Substitutions in a nanobody against an isochorismatase-like domain-containing protein

Our target was an isochorismatase-like domain-containing protein, with this sequence: MTSTTLREISTLPTTPAALSDATVILVDYQNTYTRGVMELDGWEAALDEAATLLARARSEGATVIHVMHDGGEGSPYDLQQDIGRIHERVAPAPGEEVVVKTAPNSFVGTRLGELVDAAGHQDVVVAGFMTHMCVTFTAEGAFLRGNSPTVVAAACATRPLPSVAGPVTAAEQHRAALATIGDLYAVVVGTAAELG

The starting nanobody, numbered sequentially along its chain, was: EVQLVESGGGLVQAGGSLRLSCAASGFRYRFLYKYWYRQAPGKEREWVAAIILNIFTDYADSVKGRFTISRDNSKNTVYLQMNSLKPEDTAVYYCNVQRMLDSDDVEEYWGQGTQVTVSS

Computed backbone of the complex, before any changes:
């Protein structure tokens, strides 16, 4: 038994975005998360799903925007090194914008908002790394701007983290983040196949 | 074109009720910041009610307990239910909707207004 969500209280829609009338935002699918100190649990499966989502987005006429985090020289997010580059499975194609950010919310200090508005779709699909961080805060950002976000759970991944209440596994972190997102900010679907 | 159209105003006896509607069209965005304002003859426009993030409501002291703001997301419409009306509620009522574009940048729209007249 679970509580009534804020979305239910607010009578917000339960229908996910349709790719023919949506902007797809791919968040931080960088090599950062595929090896080394930032390696995520389940990143391969998430990238497989992201590639499926991206292929559908391209074939169905969605506007596609890629976001990457710049952590500066020598960091795991060093954009001048291979470690900071967008993974090949979801490499940008001509006509797809790439937005560089320095905060978890992809709208902060970037032109992402201008690009989303120019595309003209109310619906926004958000997927990326990490579920609890940039995905969560980007979904909130889109929601607060008046867009209708949908998050694709299988295209997202995260990692285990410590907490004062005891360590949290990657699976627990992922589920908790999805619950947080789905409480108010977005419709959450399991896979890209559930998008319209 | 972006349009807000108020309706539901009119003449009513003191103690009566009216329900105002404000329908938004020409938008493809959800408005998370919705307000009602009113302006009586010879007075400055004053805030009446707000619904924020589709959940949080707040009211001016002069209408609290008598007025209720609500919305219907499927119709992109905001409402003001006005009960126990008083002559001092006589005014032109305006809806106002906003979306946040950036931390310092807000997109704002106003309706044309609808007249409410409360006779004693």
């Amino acid at each position: 038994m679970t509580s009534t969500t804020l979305r239910e209280i607010s009578t917000l829609p339960t229908t996910p975005a349709a790719l023919s009338d949506a902007t797809v935002i791919l968040v931080d699918y960088q090599n950062t998360y595929t090896r080394g100190v930032m390696e995520l649990d389940g990143w391969e499966a998430a990238l497989d799903e992201a590639a499926t989502l991206l292929a559908r987005a391209r074939s169905e006429g969605a506007t596609v925007i890629h976001v990457m985090h710049d952590g500066g020289e020598g960091s795991p997010y060093d954009l001048q090194q291979d470690i900071g580059r967008i993974h090949e499975r979801v490499a940008p194609a001509p006509g797809e914008e790439v937005v560089v950010k320095t905060a978890p919310n992809s709208f902060v200090g970037t032109r992402l908002g201008e690009l989303v508005d120019a595309a003209g779709h109310q619906d926004v699909v958000v997927a990326g790394f990490m579920t609890h961080m940039c995905v969560t805060f980007t979904a909130e950002g889109a929601f607060l701007r008046g867009n209708s976000p949908t998050v694709v759970a299988a295209a997202c991944a995260t990692r285990p983290l410590p907490s004062v209440a005891g360590p949290v596994t990657a699976a627990e972190q992922h589920r908790a983040a999805l619950a947080t997102i789905g409480d108010l900010y977005a419709v959450v679907v399991g896979t890209a196949a559930e998008l319209g | 074109e972006v349009q807000l159209v108020e309706s539901g105003g009119g003449l009513v006896q003191a103690g009566g009720s009216l329900r105002l509607s404000c329908a938004a069209s020409g938008f493809r965005y959800r408005f998370l910041y919705k307000y009602w304002y009113r302006q009586a003859p010879g007075k400055e426009r004053e805030w009446v009610a707000a619904i924020i993030l589709n959940i949080f409501t707040d009211y001016a002291d002069s209408v609290k307990g008598r007025f209720t703001i609500s919305r219907d997301n499927s119709k992109n419409t905001v409402y003001l239910q006005m009960n126990s009306l008083k002559p001092e509620d006589t005014a032109v009522y305006y809806c106002n909707v906003q979306r946040m574009l950036d931390s310092d940048d807000v997109e704002e729209y106003w309706g044309q207004g609808t007249q409410v007249t409360v006779s004693s």

All the structures and binding effects that follow were computed, and none were measured.

We began with N to S at position 54, in the binder's CDR2, and against the incumbent, our starting design, predicted binding was about a tie. Asparagine had only grazed the target's S10 and L12, and serine still brushed S10, so there was probably little to lose. We kept asparagine.

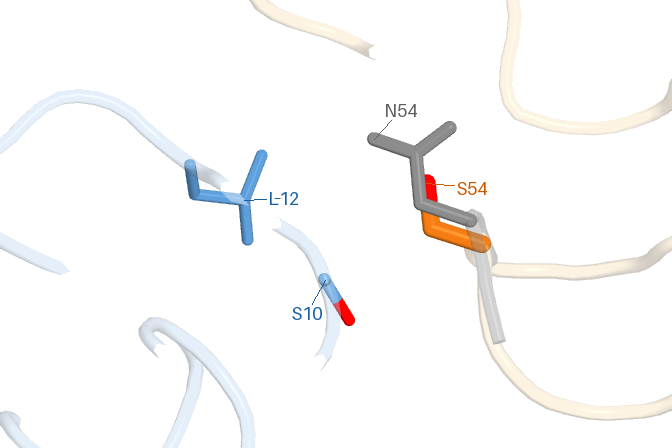
N to S at position 54 beside the target's S10 and L12, with the old side chain gray, the new one orange and target residues blue. In every panel, a dashed line is a polar contact in that particular model; the text follows the consensus of the predictions, so the two can differ.

In round two, M to A at position 100, in CDR3, likely left complex formation about the same. Both residues made only glancing contact with the target's L144 and R145, which suggests that methionine's length was going unused. The incumbent stayed.

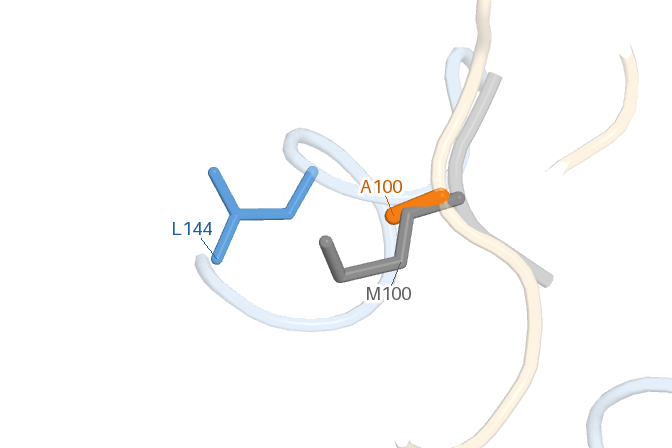
M to A at position 100, with the target's L144.

Next came R to M at position 99, also in CDR3, and this variant was predicted to engage the target far less strongly. Arginine had formed a salt bridge with the target's D117 and a hydrogen bond to the backbone of its R145, despite the positive charge nearby. Methionine can supply neither, which plausibly explains the drop, although the variant could not be placed reliably enough to inspect its contacts. Arginine remained.

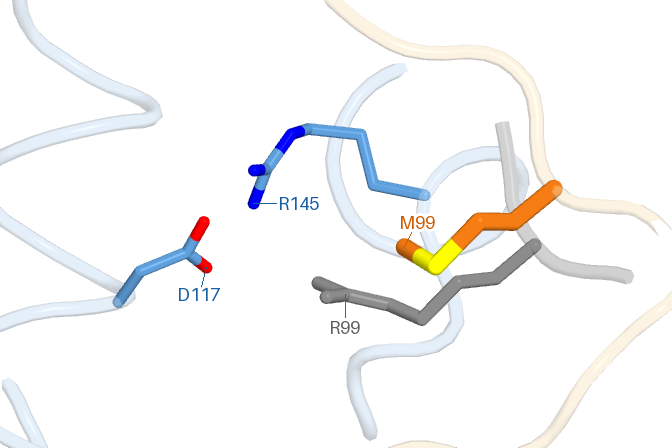
R to M at position 99, with the target's D117 and R145.

In round four, L to P at position 32, in CDR1, strongly favored binding in the prediction. Leucine had rested against the target's F143 and L144, whereas proline met L144 and G146. The binder's L53 took up contact with F143, its R99 settled against the target's R145, and its M100 gained a backbone hydrogen bond with L144, though R30 and R71 each gave up a contact. Proline is compact and restricts the backbone, so it may have helped all three loops sit closer. This became the incumbent.

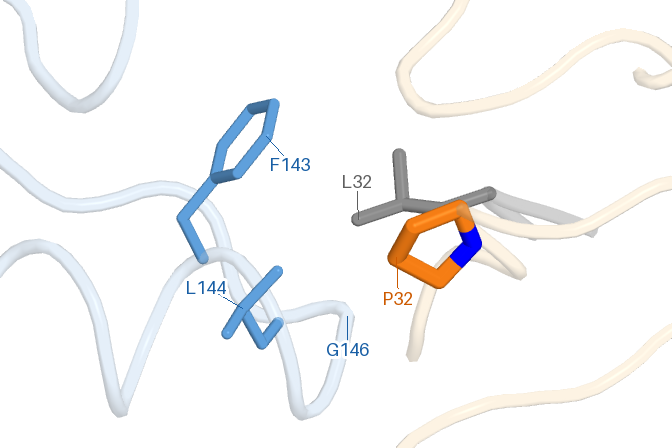
L to P at position 32, with the target's F143, L144 and G146.

Next door, Y to W at position 33 came out positive for computed binding. Tyrosine had scarcely reached the target's L144, while tryptophan lay firmly against it. The larger ring probably covered more of that hydrophobic side chain. We carried W33 forward alongside P32.

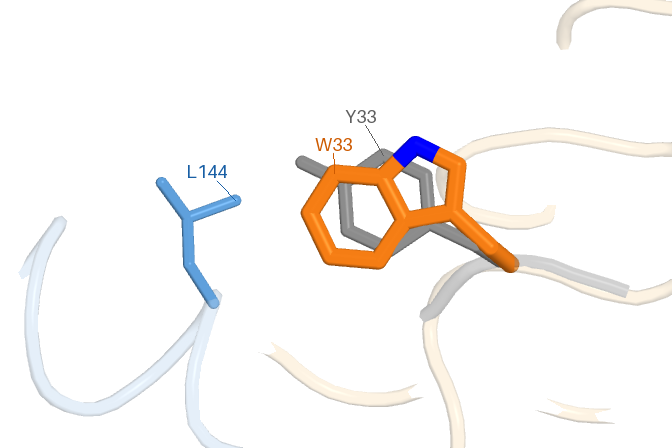
Y to W at position 33, with the target's L144.

With R to N at position 30, in CDR1, engagement likely faded. Asparagine preserved the backbone hydrogen bond with the target's G146 but lost arginine's packing against P13 and G146. Elsewhere, the binder's Y29 and N54 gained contacts, while its R28 lost a salt bridge to the target's D21 and its N73 a hydrogen bond to S10. Arginine's reach seemed useful, and we kept it.

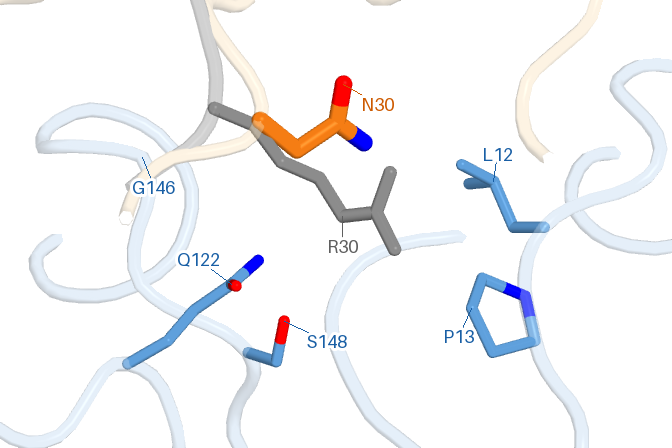
R to N at position 30, with the target's L12, P13, Q122, G146 and S148.

Round seven set Y to H at position 29, in CDR1, against the incumbent, and predicted binding was roughly even. Both residues leaned on the target's G146. Glycine leaves its backbone exposed, and either flat ring could presumably cover it. Tyrosine stayed.

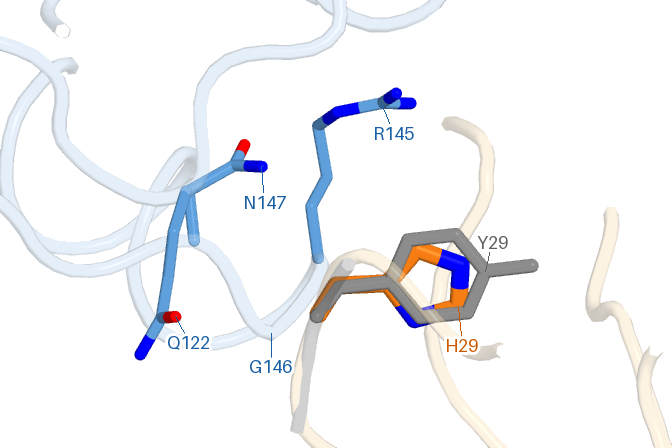
Y to H at position 29, with the target's Q122, R145, G146 and N147.

In round eight, M to W at position 100 likely favored complex formation. Methionine had by then been touching only the target's L144, through packing and a backbone hydrogen bond. Tryptophan kept both and also reached F107, V108, G141 and R145, while the binder's R28 gained contact with the target's G120 and its N54 with S10. Recall that alanine had made little difference here in the starting design. Methionine had apparently left a largely hydrophobic patch unfilled, and a broad ring could occupy it. W100 joined the incumbent.

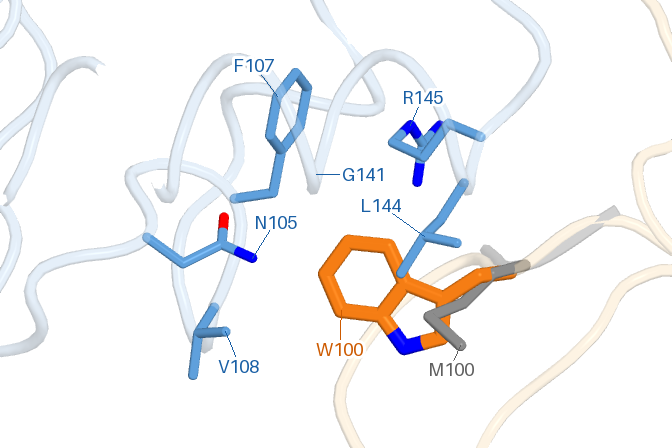
M to W at position 100, with the target's N105, F107, V108, G141, L144 and R145.

We then revisited R to N at position 30, now with W100 present, and the variant was predicted to bind less strongly than the incumbent. Again the backbone bond to the target's G146 survived and the packing against P13 and G146 did not. This time a hydrogen bond to the target's S148 went too, and the binder's N54 and R71 lost contacts with S10. Seeing this in two backgrounds strengthened the case that asparagine was too short, so R30 stayed.

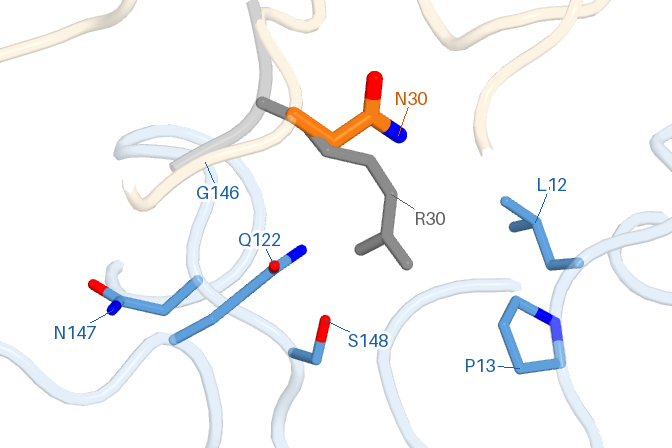
R to N at position 30, with the target's L12, P13, Q122, G146, N147 and S148.

In round ten, L to W at position 53, in CDR2, disfavored binding in the model. Leucine had touched the target's F143. Tryptophan retained that, reached L144 and L184, and added a backbone hydrogen bond to S10. These gains do not explain the outcome. The ring may have been a strained fit, and more contacts need not mean a better interface. We kept leucine.

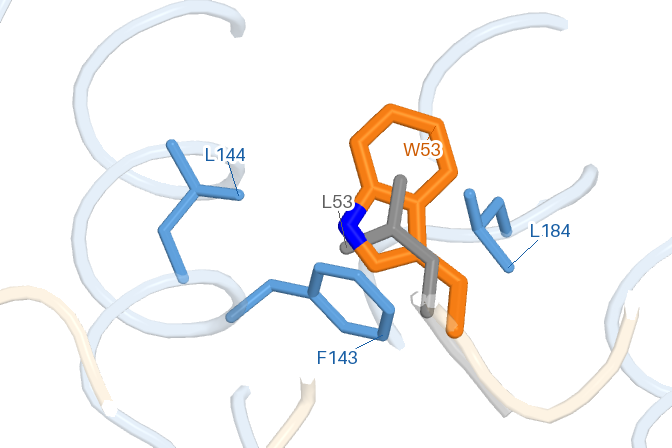
L to W at position 53, with the target's F143, L144 and L184.

For N to Q at position 54, the computed outcome was essentially flat. Asparagine now lay against the target's S10 and hydrogen bonded to its backbone, whereas the longer glutamine met L12 and F143 instead. That looked like an even trade, and together with the earlier serine it suggested a tolerant position. The incumbent was unchanged.

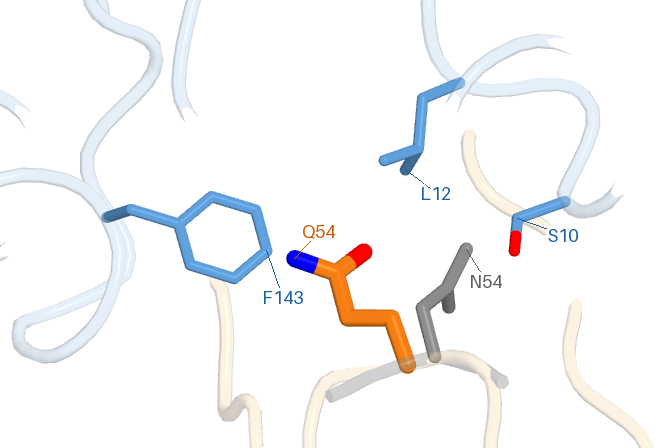
N to Q at position 54, with the target's S10, L12 and F143.

With Y to A at position 29, engagement likely fell sharply. Alanine still touched the target's G146, as tyrosine had, but the binder's R30 lost its contact with P13, its P32 with L144, and its N54 the hydrogen bond to S10. Since histidine had been tolerated, I would infer that a ring here helps support the loop in a way a methyl group cannot. Y29 remained.

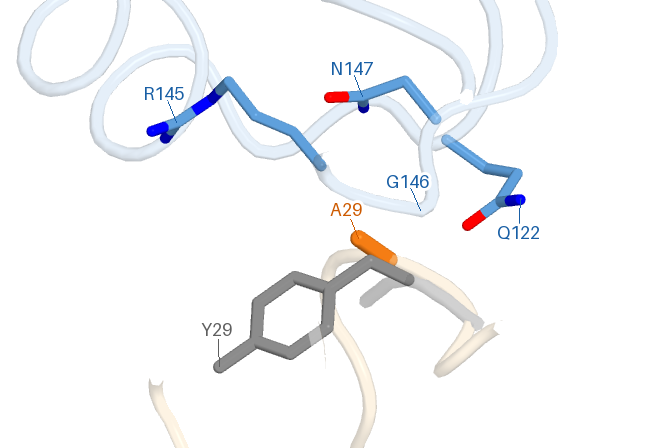
Y to A at position 29, with the target's Q122, R145, G146 and N147.

Round thirteen compared D to Y at position 102, in CDR3, with the incumbent, and the predicted advantage went to the incumbent by a wide margin. Aspartate had touched the target's V108 and hydrogen bonded to the backbone of G109. Tyrosine gave up both for F107, G141 and R145. The binder's CDR1 contacts also shifted, with Y29 leaving the target's G146 for Q122. Perhaps the ring crowded the patch that W100 already used. We retained aspartate.

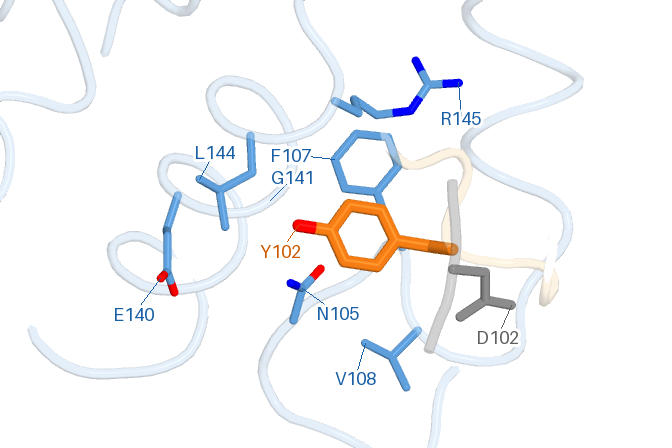
D to Y at position 102, with the target's N105, F107, V108, E140, G141, L144 and R145.

At the same site, D to I at position 102 likely disfavored complex formation, and heavily. Isoleucine contacted the target's F107, V108 and R145 but made no hydrogen bond to G109. Meanwhile the binder's W100 lost F107 and V108, and its P32 lost L144. Both replacements had removed a negative charge and the G109 bond while moving onto W100's patch, so any of these could have mattered. D102 stayed.

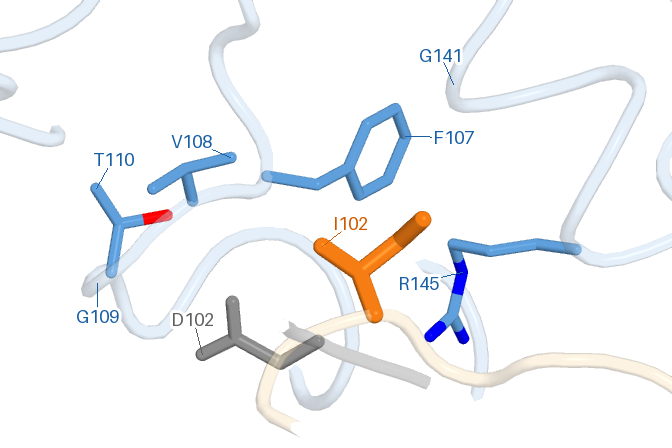
D to I at position 102, with the target's F107, V108, G109, T110, G141 and R145.

In round fifteen, P to L at position 32 gave a variant predicted to engage the target much less strongly than the incumbent. Leucine returned to the target's F143 and L144 and left G146. The binder's W33 lost L144, its L53 lost F143, and its N54 lost the hydrogen bond to S10. Proline therefore still mattered with both tryptophans present, probably by letting its neighbors reach the target, and we kept it.

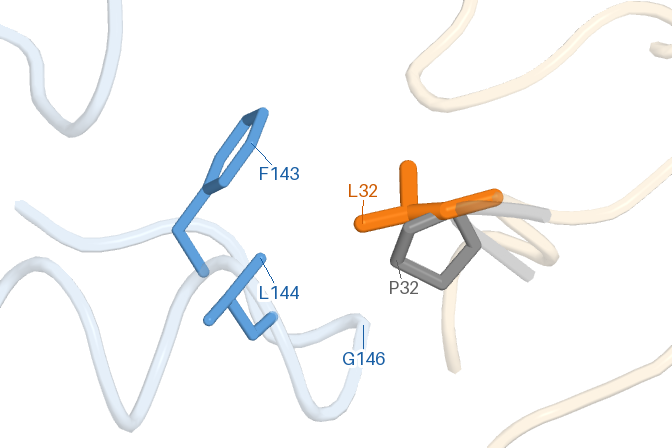
P to L at position 32, with the target's F143, L144 and G146.

The best design overall was the one from round eight, carrying L to P at position 32, Y to W at position 33 and M to W at position 100. It had a confidently modelled interface and was predicted to bind far better than the start.

Its sequence was: EVQLVESGGGLVQAGGSLRLSCAASGFRYRFPWKYWYRQAPGKEREWVAAIILNIFTDYADSVKGRFTISRDNSKNTVYLQMNSLKPEDTAVYYCNVQRWLDSDDVEEYWGQGTQVTVSS

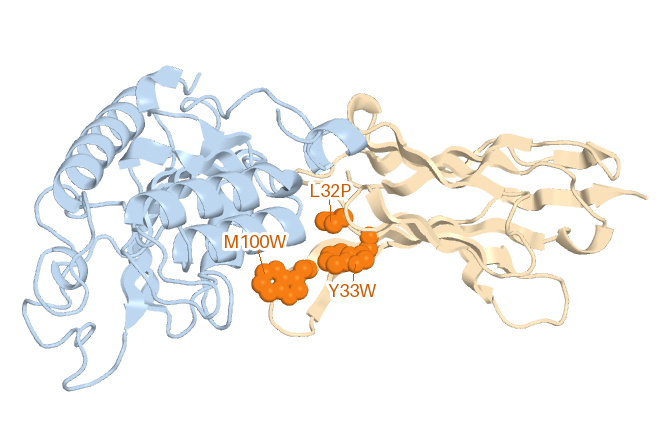
The final complex, with the target pale blue, the binder pale orange and side chains that differ from the start as orange spheres.

So what did this target want? The predictions favored close coverage of its F143 to G146 stretch, using a compact proline at binder position 32, tryptophan at 33, leucine at 53, and tryptophan at 100 to extend onto the target's F107 and V108. Around that core, they favored arginine at 99 for the target's D117, aspartate at 102 for the G109 backbone, a long arginine at 30 toward P13 and S148, and a ring, tyrosine or histidine, at 29 over G146. Binder position 54 tolerated the polar alternatives tried, while the framework's R71 and N73 contacted the target's S10 but were never varied.

The predictions argued against replacing the charges at binder positions 99 and 102 with hydrophobic residues, cutting back to alanine at 29 or asparagine at 30, restoring leucine at 32, or enlarging 53 to tryptophan. Extra bulk appeared to help where it filled unused space, and to hurt where it intruded on a patch that a neighbor already covered.